# A nanobody against a bacterial DUF4143 domain

The target was a bacterial DUF4143 domain-containing protein, possibly just one domain of the full chain. The site covered a helical stretch (V67, Y69, L70, W71), neighbouring strands including F4, L6, V18, R45, I47 and L65, and loop residues such as Y73 and G74. All structures and binding effects here were predicted, and none was measured.

Target sequence: MVNFILENAEGKVVGIEVKASSTVTGRDFKGLHALSEAIGKRFHRGIVLYTGTENIPFGKYLHALPVSYLWTYGTKKQNRK

Starting nanobody: QVQLQESGGGLVQPGGSLRLSCTASESRLGIFNIGWYRQISGKERELVARIITVFNKIDYSDSVKGRFTITRDNTKNTVYLQMNSLKRGDTAVYYCNALEFADGEFDDIWGQGTQVTVSS

Here is the predicted structure of the unmutated complex.
């Protein structure tokens, strides 16, 4: 089940699922595969946001990403003073 | 990788208002966060406001709540910071920031900064 869609003016799509677990498998991408199959060339990439700590590829256009990055990134890159 | 273009900074009197703009140069498909940080002279860069785009959630720092408002115009790939009731302590360089996912990695993307000076 794809929880969120990002779409641009050209109709390209990023599909996003959210999983409340620190582990992911290929099964967690089933909904993103279904979306990709349904919309074909409009599919740009699929992402599972999860509670783990690693960025894990599950294919060229499919990744599992830490959901915490949405709040914590940026604040740790202030190296210019 | 997306590029961010900032505008709208300047000199304003205490109690005045400014609106900052930040326009993304490319498709926004990979932008997961967008917002504003500021650097007050002699201090570390700090969060002002951000939109977590996936969840449509907005965070403000306590120092600006009630005075600053962040908004988006998806049709223009632009985010705005409306700054009202400006105080001398708001004087800083304001930076647009985006969290972009590209090429298998999250990247922290920064604009060049725009100076806001609150002085009478």

Numbering runs sequentially along each chain, without an antibody scheme. Every substitution was in the binder.

## CDR2 and CDR3 around the target helix

The first candidate changed T to R at position 53, where the CDR2 threonine had no steady target contact. With arginine, the binder was predicted to bind more tightly, and this became the running best. R53 packed against target L6, probably thanks to its longer reach, although binder N33 and F106 each lost a contact.

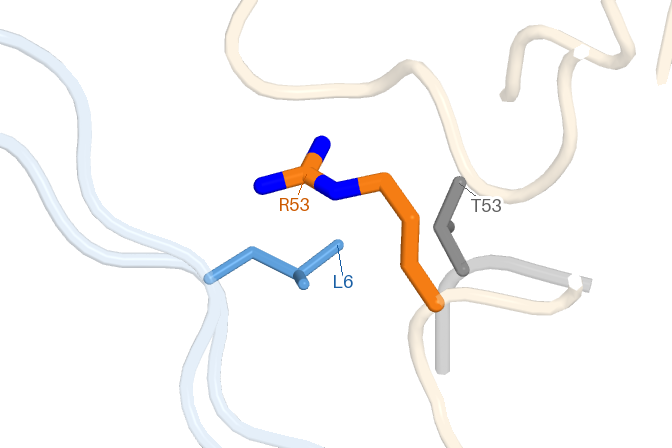
T to R at position 53 beside target L6, with the old side chain gray, the new one orange and target residues blue. These views use one predicted model apiece and draw its polar contacts as dashes; a bond that most other predictions lack is treated as absent in the text.

Consider F to Y at position 106, a CDR3 ring resting on target L65 and Y69. Relative to the running best, predicted affinity was neither raised nor lowered, so F stayed. Tyrosine kept the same partners, suggesting that its hydroxyl was merely tolerated.

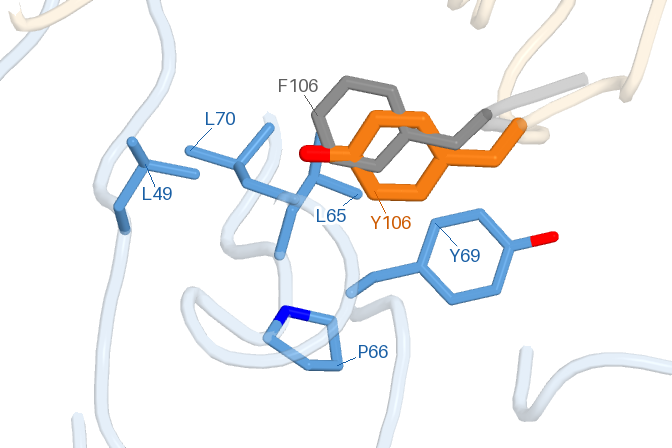
F to Y at position 106, near target L65 and Y69.

Next came E to I at position 105, where the glutamate only grazed target N55. For this variant, computed affinity held steady, and E stayed. Isoleucine made equally little contact, so the chemistry here seemed unimportant.

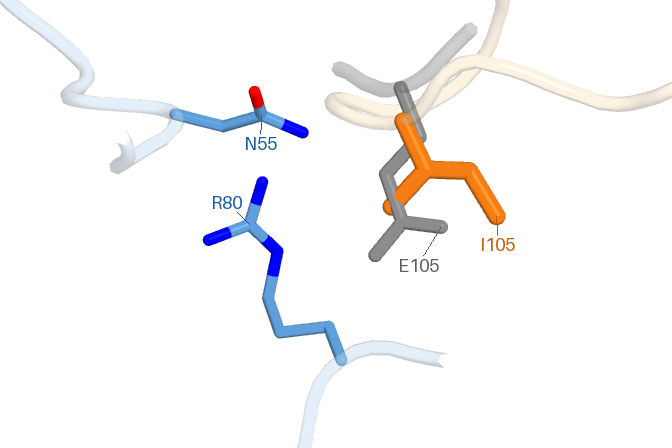
E to I at position 105, with target N55 and R80.

I to P at position 52 replaced a CDR2 side chain lying against target L70 and W71. Once the binder acquired proline, the modelled complex was less stable, and I stayed. No reliable pose emerged, but proline may have shortened the hydrophobic reach or strained the backbone.

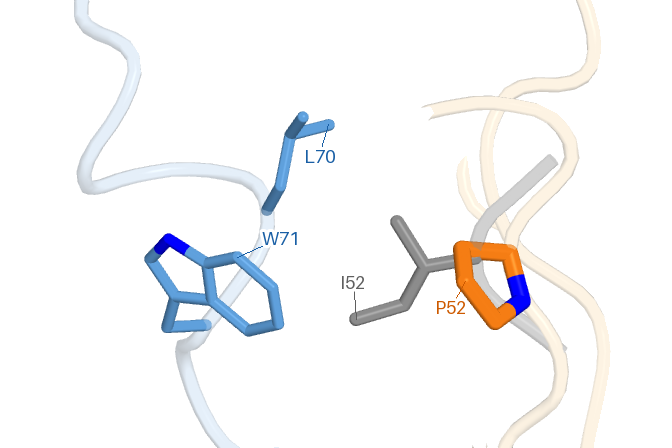
I to P at position 52, with target L70 and W71.

Another candidate combined S to T at position 27, I to L at 52, L to M at 99 and F to L at 106. S27 had brushed target N8, I52 had touched L70 and W71, L99 had met L70 and Y73, and F106 had covered L65 and Y69. Predicted binding was weaker than that of the running best, and the set was dropped. The pose was uncertain, and no single substitution could be blamed.

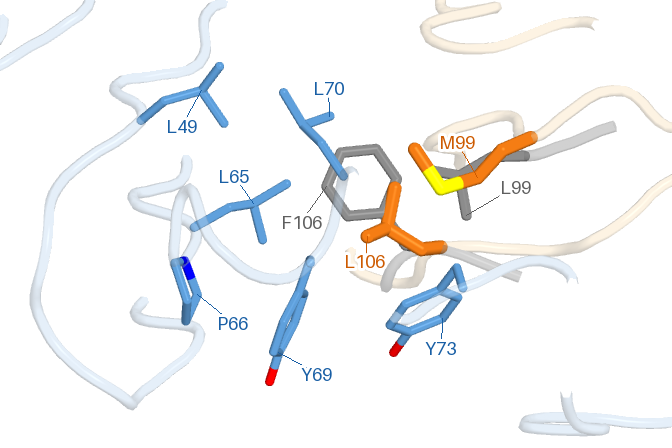
F to L at position 106 and L to M at 99, near target L65, Y69, L70 and Y73.

Then came N to F at position 33, F to R at 55, N to L at 97 and F to E at 106. Both asparagines had touched target Y73, and N33 had also hydrogen-bonded to the L70 backbone. F55 had contacted F4, V18, V67, L70 and W71, while F106 lay on L65 and Y69. The computed outcome was a large loss, and none was kept. There was no dependable pose, though placing charges on hydrophobic surfaces was a plausible cause.

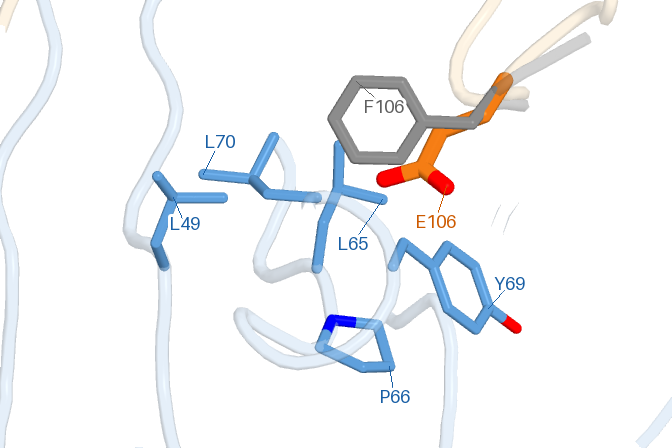
F to E at position 106, overlaid on the earlier design's pose, near target L65 and Y69.

## Loop edges and the face around L70 and W71

R to Y at position 53 replaced the arginine resting on target L6. With tyrosine, the modelled binder appeared to bind just as tightly, and R stayed. Y53 hardly reached L6, so that contact alone did not explain this position; bulk may have mattered more than charge.

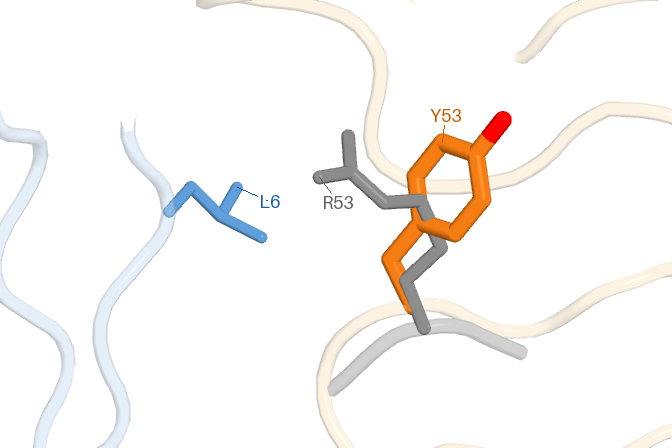
R to Y at position 53, with target L6.

Consider D to L at position 107, a CDR3 residue with no lasting target contact. Predicted affinity was unchanged, and D stayed. Leucine found no partner either, presumably leaving its hydrophobic surface unused.

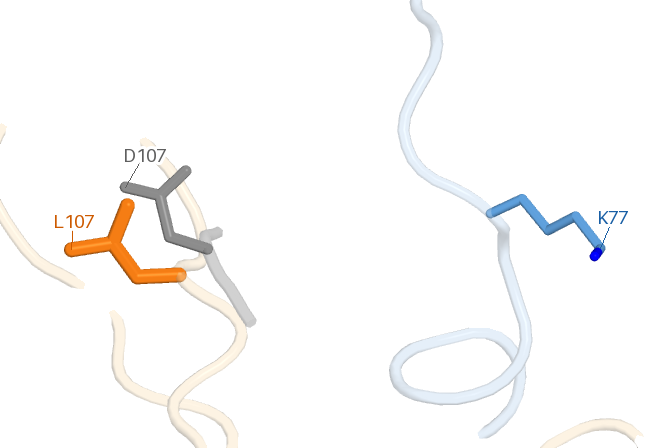
D to L at position 107, with target K77.

I to T at position 52 altered the side chain against target L70 and W71. For this variant, predicted affinity declined, and I stayed. Threonine touched only L70, and binder D59 lost its hydrogen bond to W71. Like the proline result, this suggested that the spot needed isoleucine's nonpolar reach.

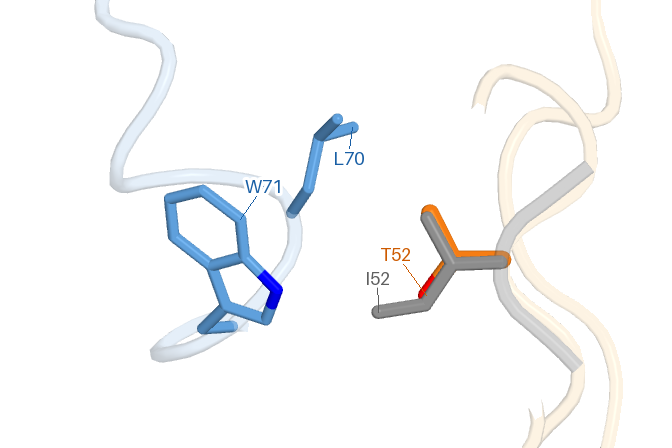
I to T at position 52, with target L70 and W71.

The next candidate carried F to V at position 32, F to W at 55, G to A at 104 and F to Y at 106. F32 had touched target L6, I16, I47 and L70, and the G104 backbone had hydrogen-bonded to N55. F55 and F106 had their earlier contacts on and beside the helix. The complex was expected to be less stable, and the set was discarded. No pose was trustworthy. Since Y106 alone had been neutral, the other substitutions or their combination were likelier causes.

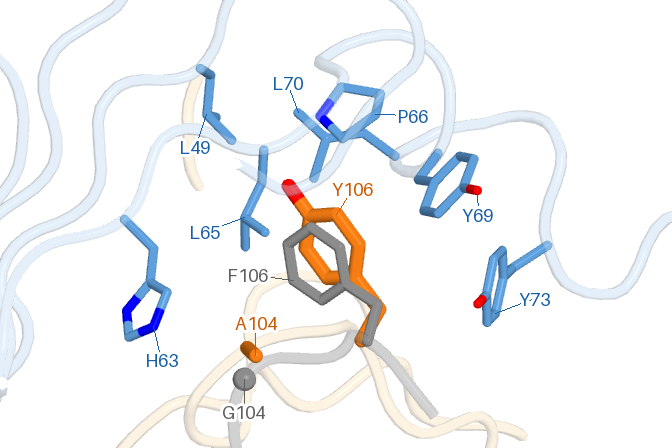
F to Y at position 106 and G to A at 104, near target H63, L65, Y69 and Y73.

## Phenylalanines facing the target strands

F to L at position 101 changed a CDR3 ring touching target R45, I47, H63 and L65. This variant's predicted binding was stronger, making it the running best. Leucine kept only R45 and I47, and G104 lost its bond to N55, but binder D103 gained a salt bridge with R45. The smaller side chain may have let the loop settle into that pairing.

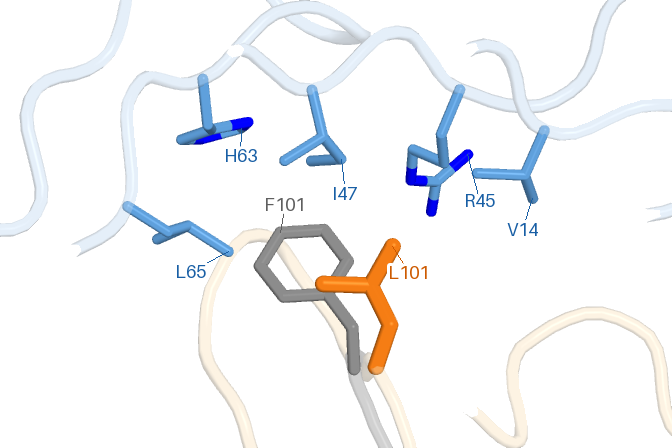
F to L at position 101, with target R45, I47, H63 and L65.

F to I at position 32 replaced a CDR1 ring then touching target L6, I16 and L70. The computed outcome was no change, and F stayed. Isoleucine retained only L70, and binder L29 and D108 lost contacts. New packing of binder R50 on target Y73 and R53 on F4 perhaps compensated.

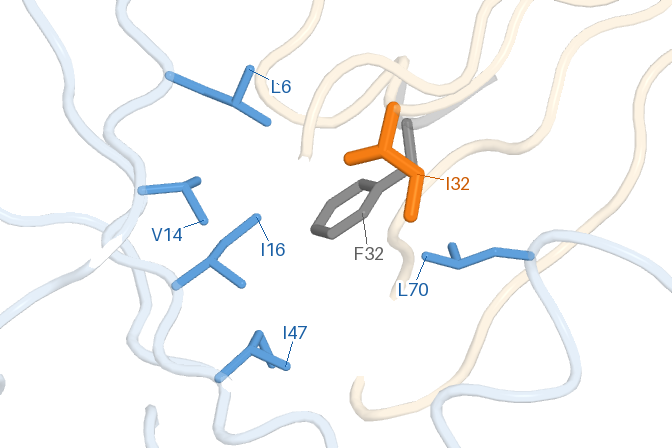
F to I at position 32, with target L6, I16 and L70.

F to L at position 55 changed the CDR2 ring lying against target V18, V67, L70 and W71. With leucine, the binder was predicted to bind far less tightly, and F stayed. It kept L70 and W71 but lost V18 and V67, suggesting that it was too small to span strand and helix.

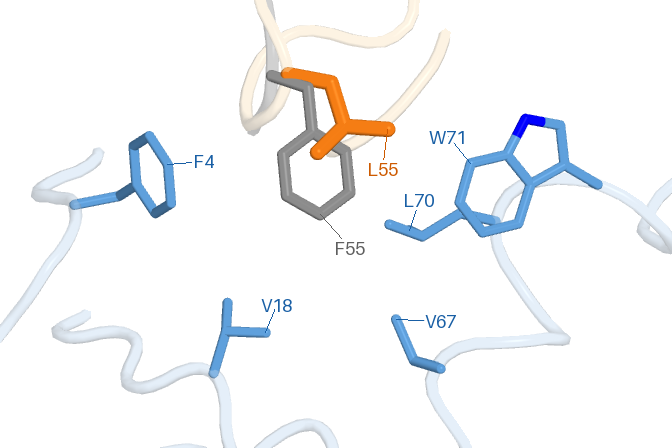
F to L at position 55, with target V18, V67, L70 and W71.

## The Y73 loop and the strand edge near N8

Consider N to W at position 97, where the asparagine by then had no consistent target contact. Predicted affinity was raised, and this became the running best. W97 packed against target Y73 and G74, its broad ring probably covering surface that asparagine could not.

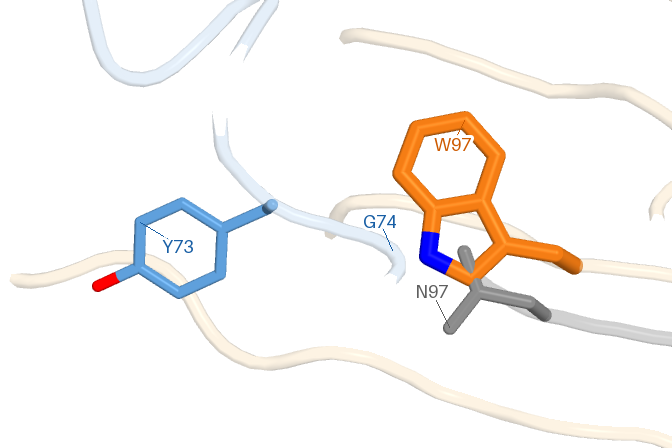
N to W at position 97, with target Y73 and G74.

L to I at position 29 changed a CDR1 residue then touching only target H44. For this variant, computed affinity held steady, and L stayed. Isoleucine also reached N8, K12 and V14, but the wider contact brought no evident benefit.

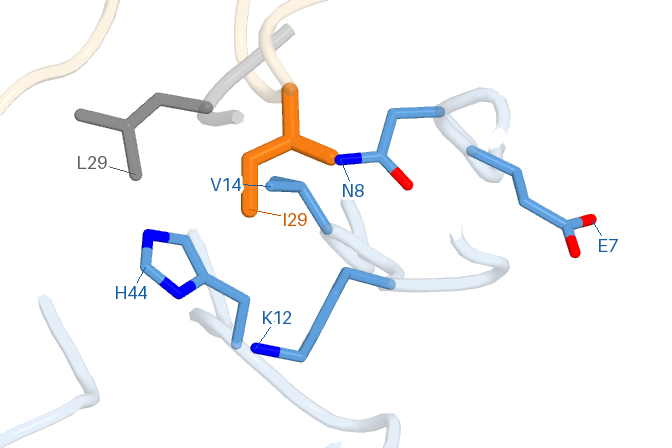
L to I at position 29, with target N8, K12, V14 and H44.

R to M at position 28 replaced an arginine without a steady target partner. The modelled complex was as stable as before, and R stayed. Methionine made no lasting contact either, which likely explained the indifference.

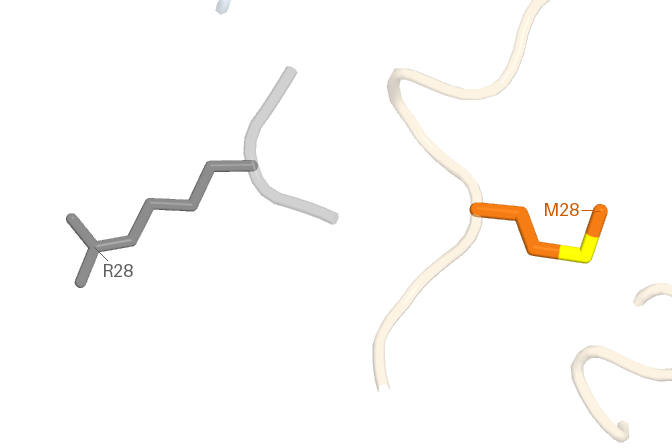
R to M at position 28, with the old binder overlaid on the new pose and no target residue close enough to draw.

One candidate joined R to M at position 28, L to I at 29, L to F at 101 and F to M at 106. R28 had been free, L29 had touched target H44, and L101 had met R45 and I47. F106 by then lay against L49, L65, Y69, L70 and Y73. Predicted binding was stronger than that of the running best, and all were kept.

M28 remained free, I29 added target E7, N8, K12, V13 and V14, and F101 regained H63 and L65. M106 packed only on Y69 and Y73, keeping the backbone bond to Y73. Elsewhere, binder S27 gained a hydrogen bond to N8 and R53 and F55 gained packing, while F32, Y37 and R50 lost contacts. No substitution could take sole credit: M28 and I29 had been neutral alone, F101 reversed an earlier gain, and M106 was never tried separately.

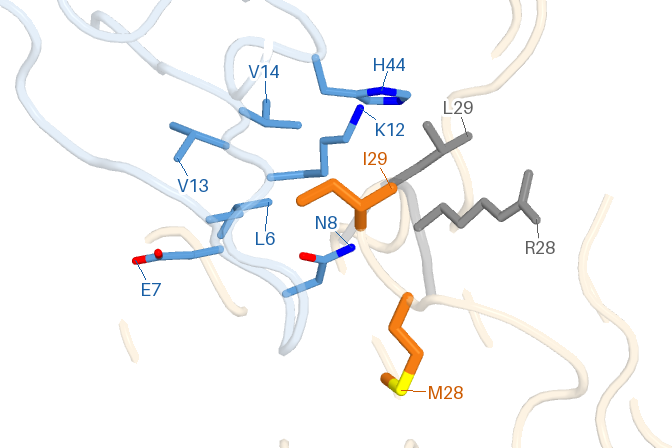
L to I at position 29 and R to M at 28, with target E7, N8, K12, V13, V14 and H44.

## The whole interface

That last candidate was the overall best, with a confidently modelled interface and predicted binding far better than the start. It differed from the start by M28, I29, R53, W97 and M106.

Final nanobody: QVQLQESGGGLVQPGGSLRLSCTASESMIGIFNIGWYRQISGKERELVARIIRVFNKIDYSDSVKGRFTITRDNTKNTVYLQMNSLKRGDTAVYYCWALEFADGEMDDIWGQGTQVTVSS

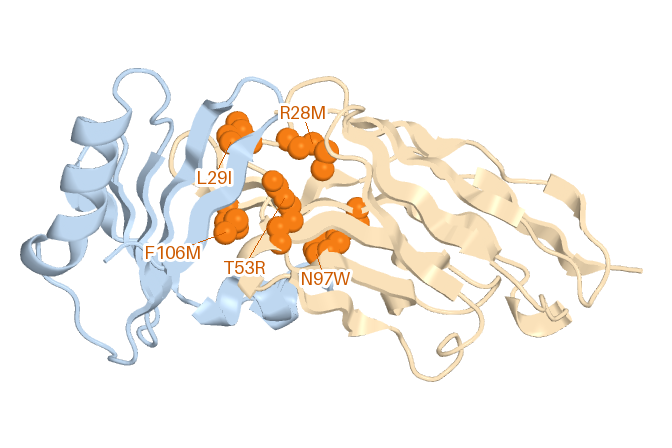
The final complex, with the target pale blue, the binder pale orange and side chains differing from the start as orange spheres.

The predictions favored hydrophobic coverage of target L70, W71 and the adjoining strands, above all by binder F55 and I52. They also favored a large side chain at 53, beside target L6, and tryptophan at 97, against Y73 and G74, near where binder L99 and D108 also sat.

Hydrophobic residues suited binder positions 29, 32, 101 and 106, with some freedom in shape, and the better choice at 101 may have depended on the other substitutions. The predictions argued against shrinking F55, putting proline or threonine at 52 and, less certainly, introducing charge at 55 or 106. Adding hydrophobicity alone at 28, 105 or 107, where there was little to touch, brought no predicted gain.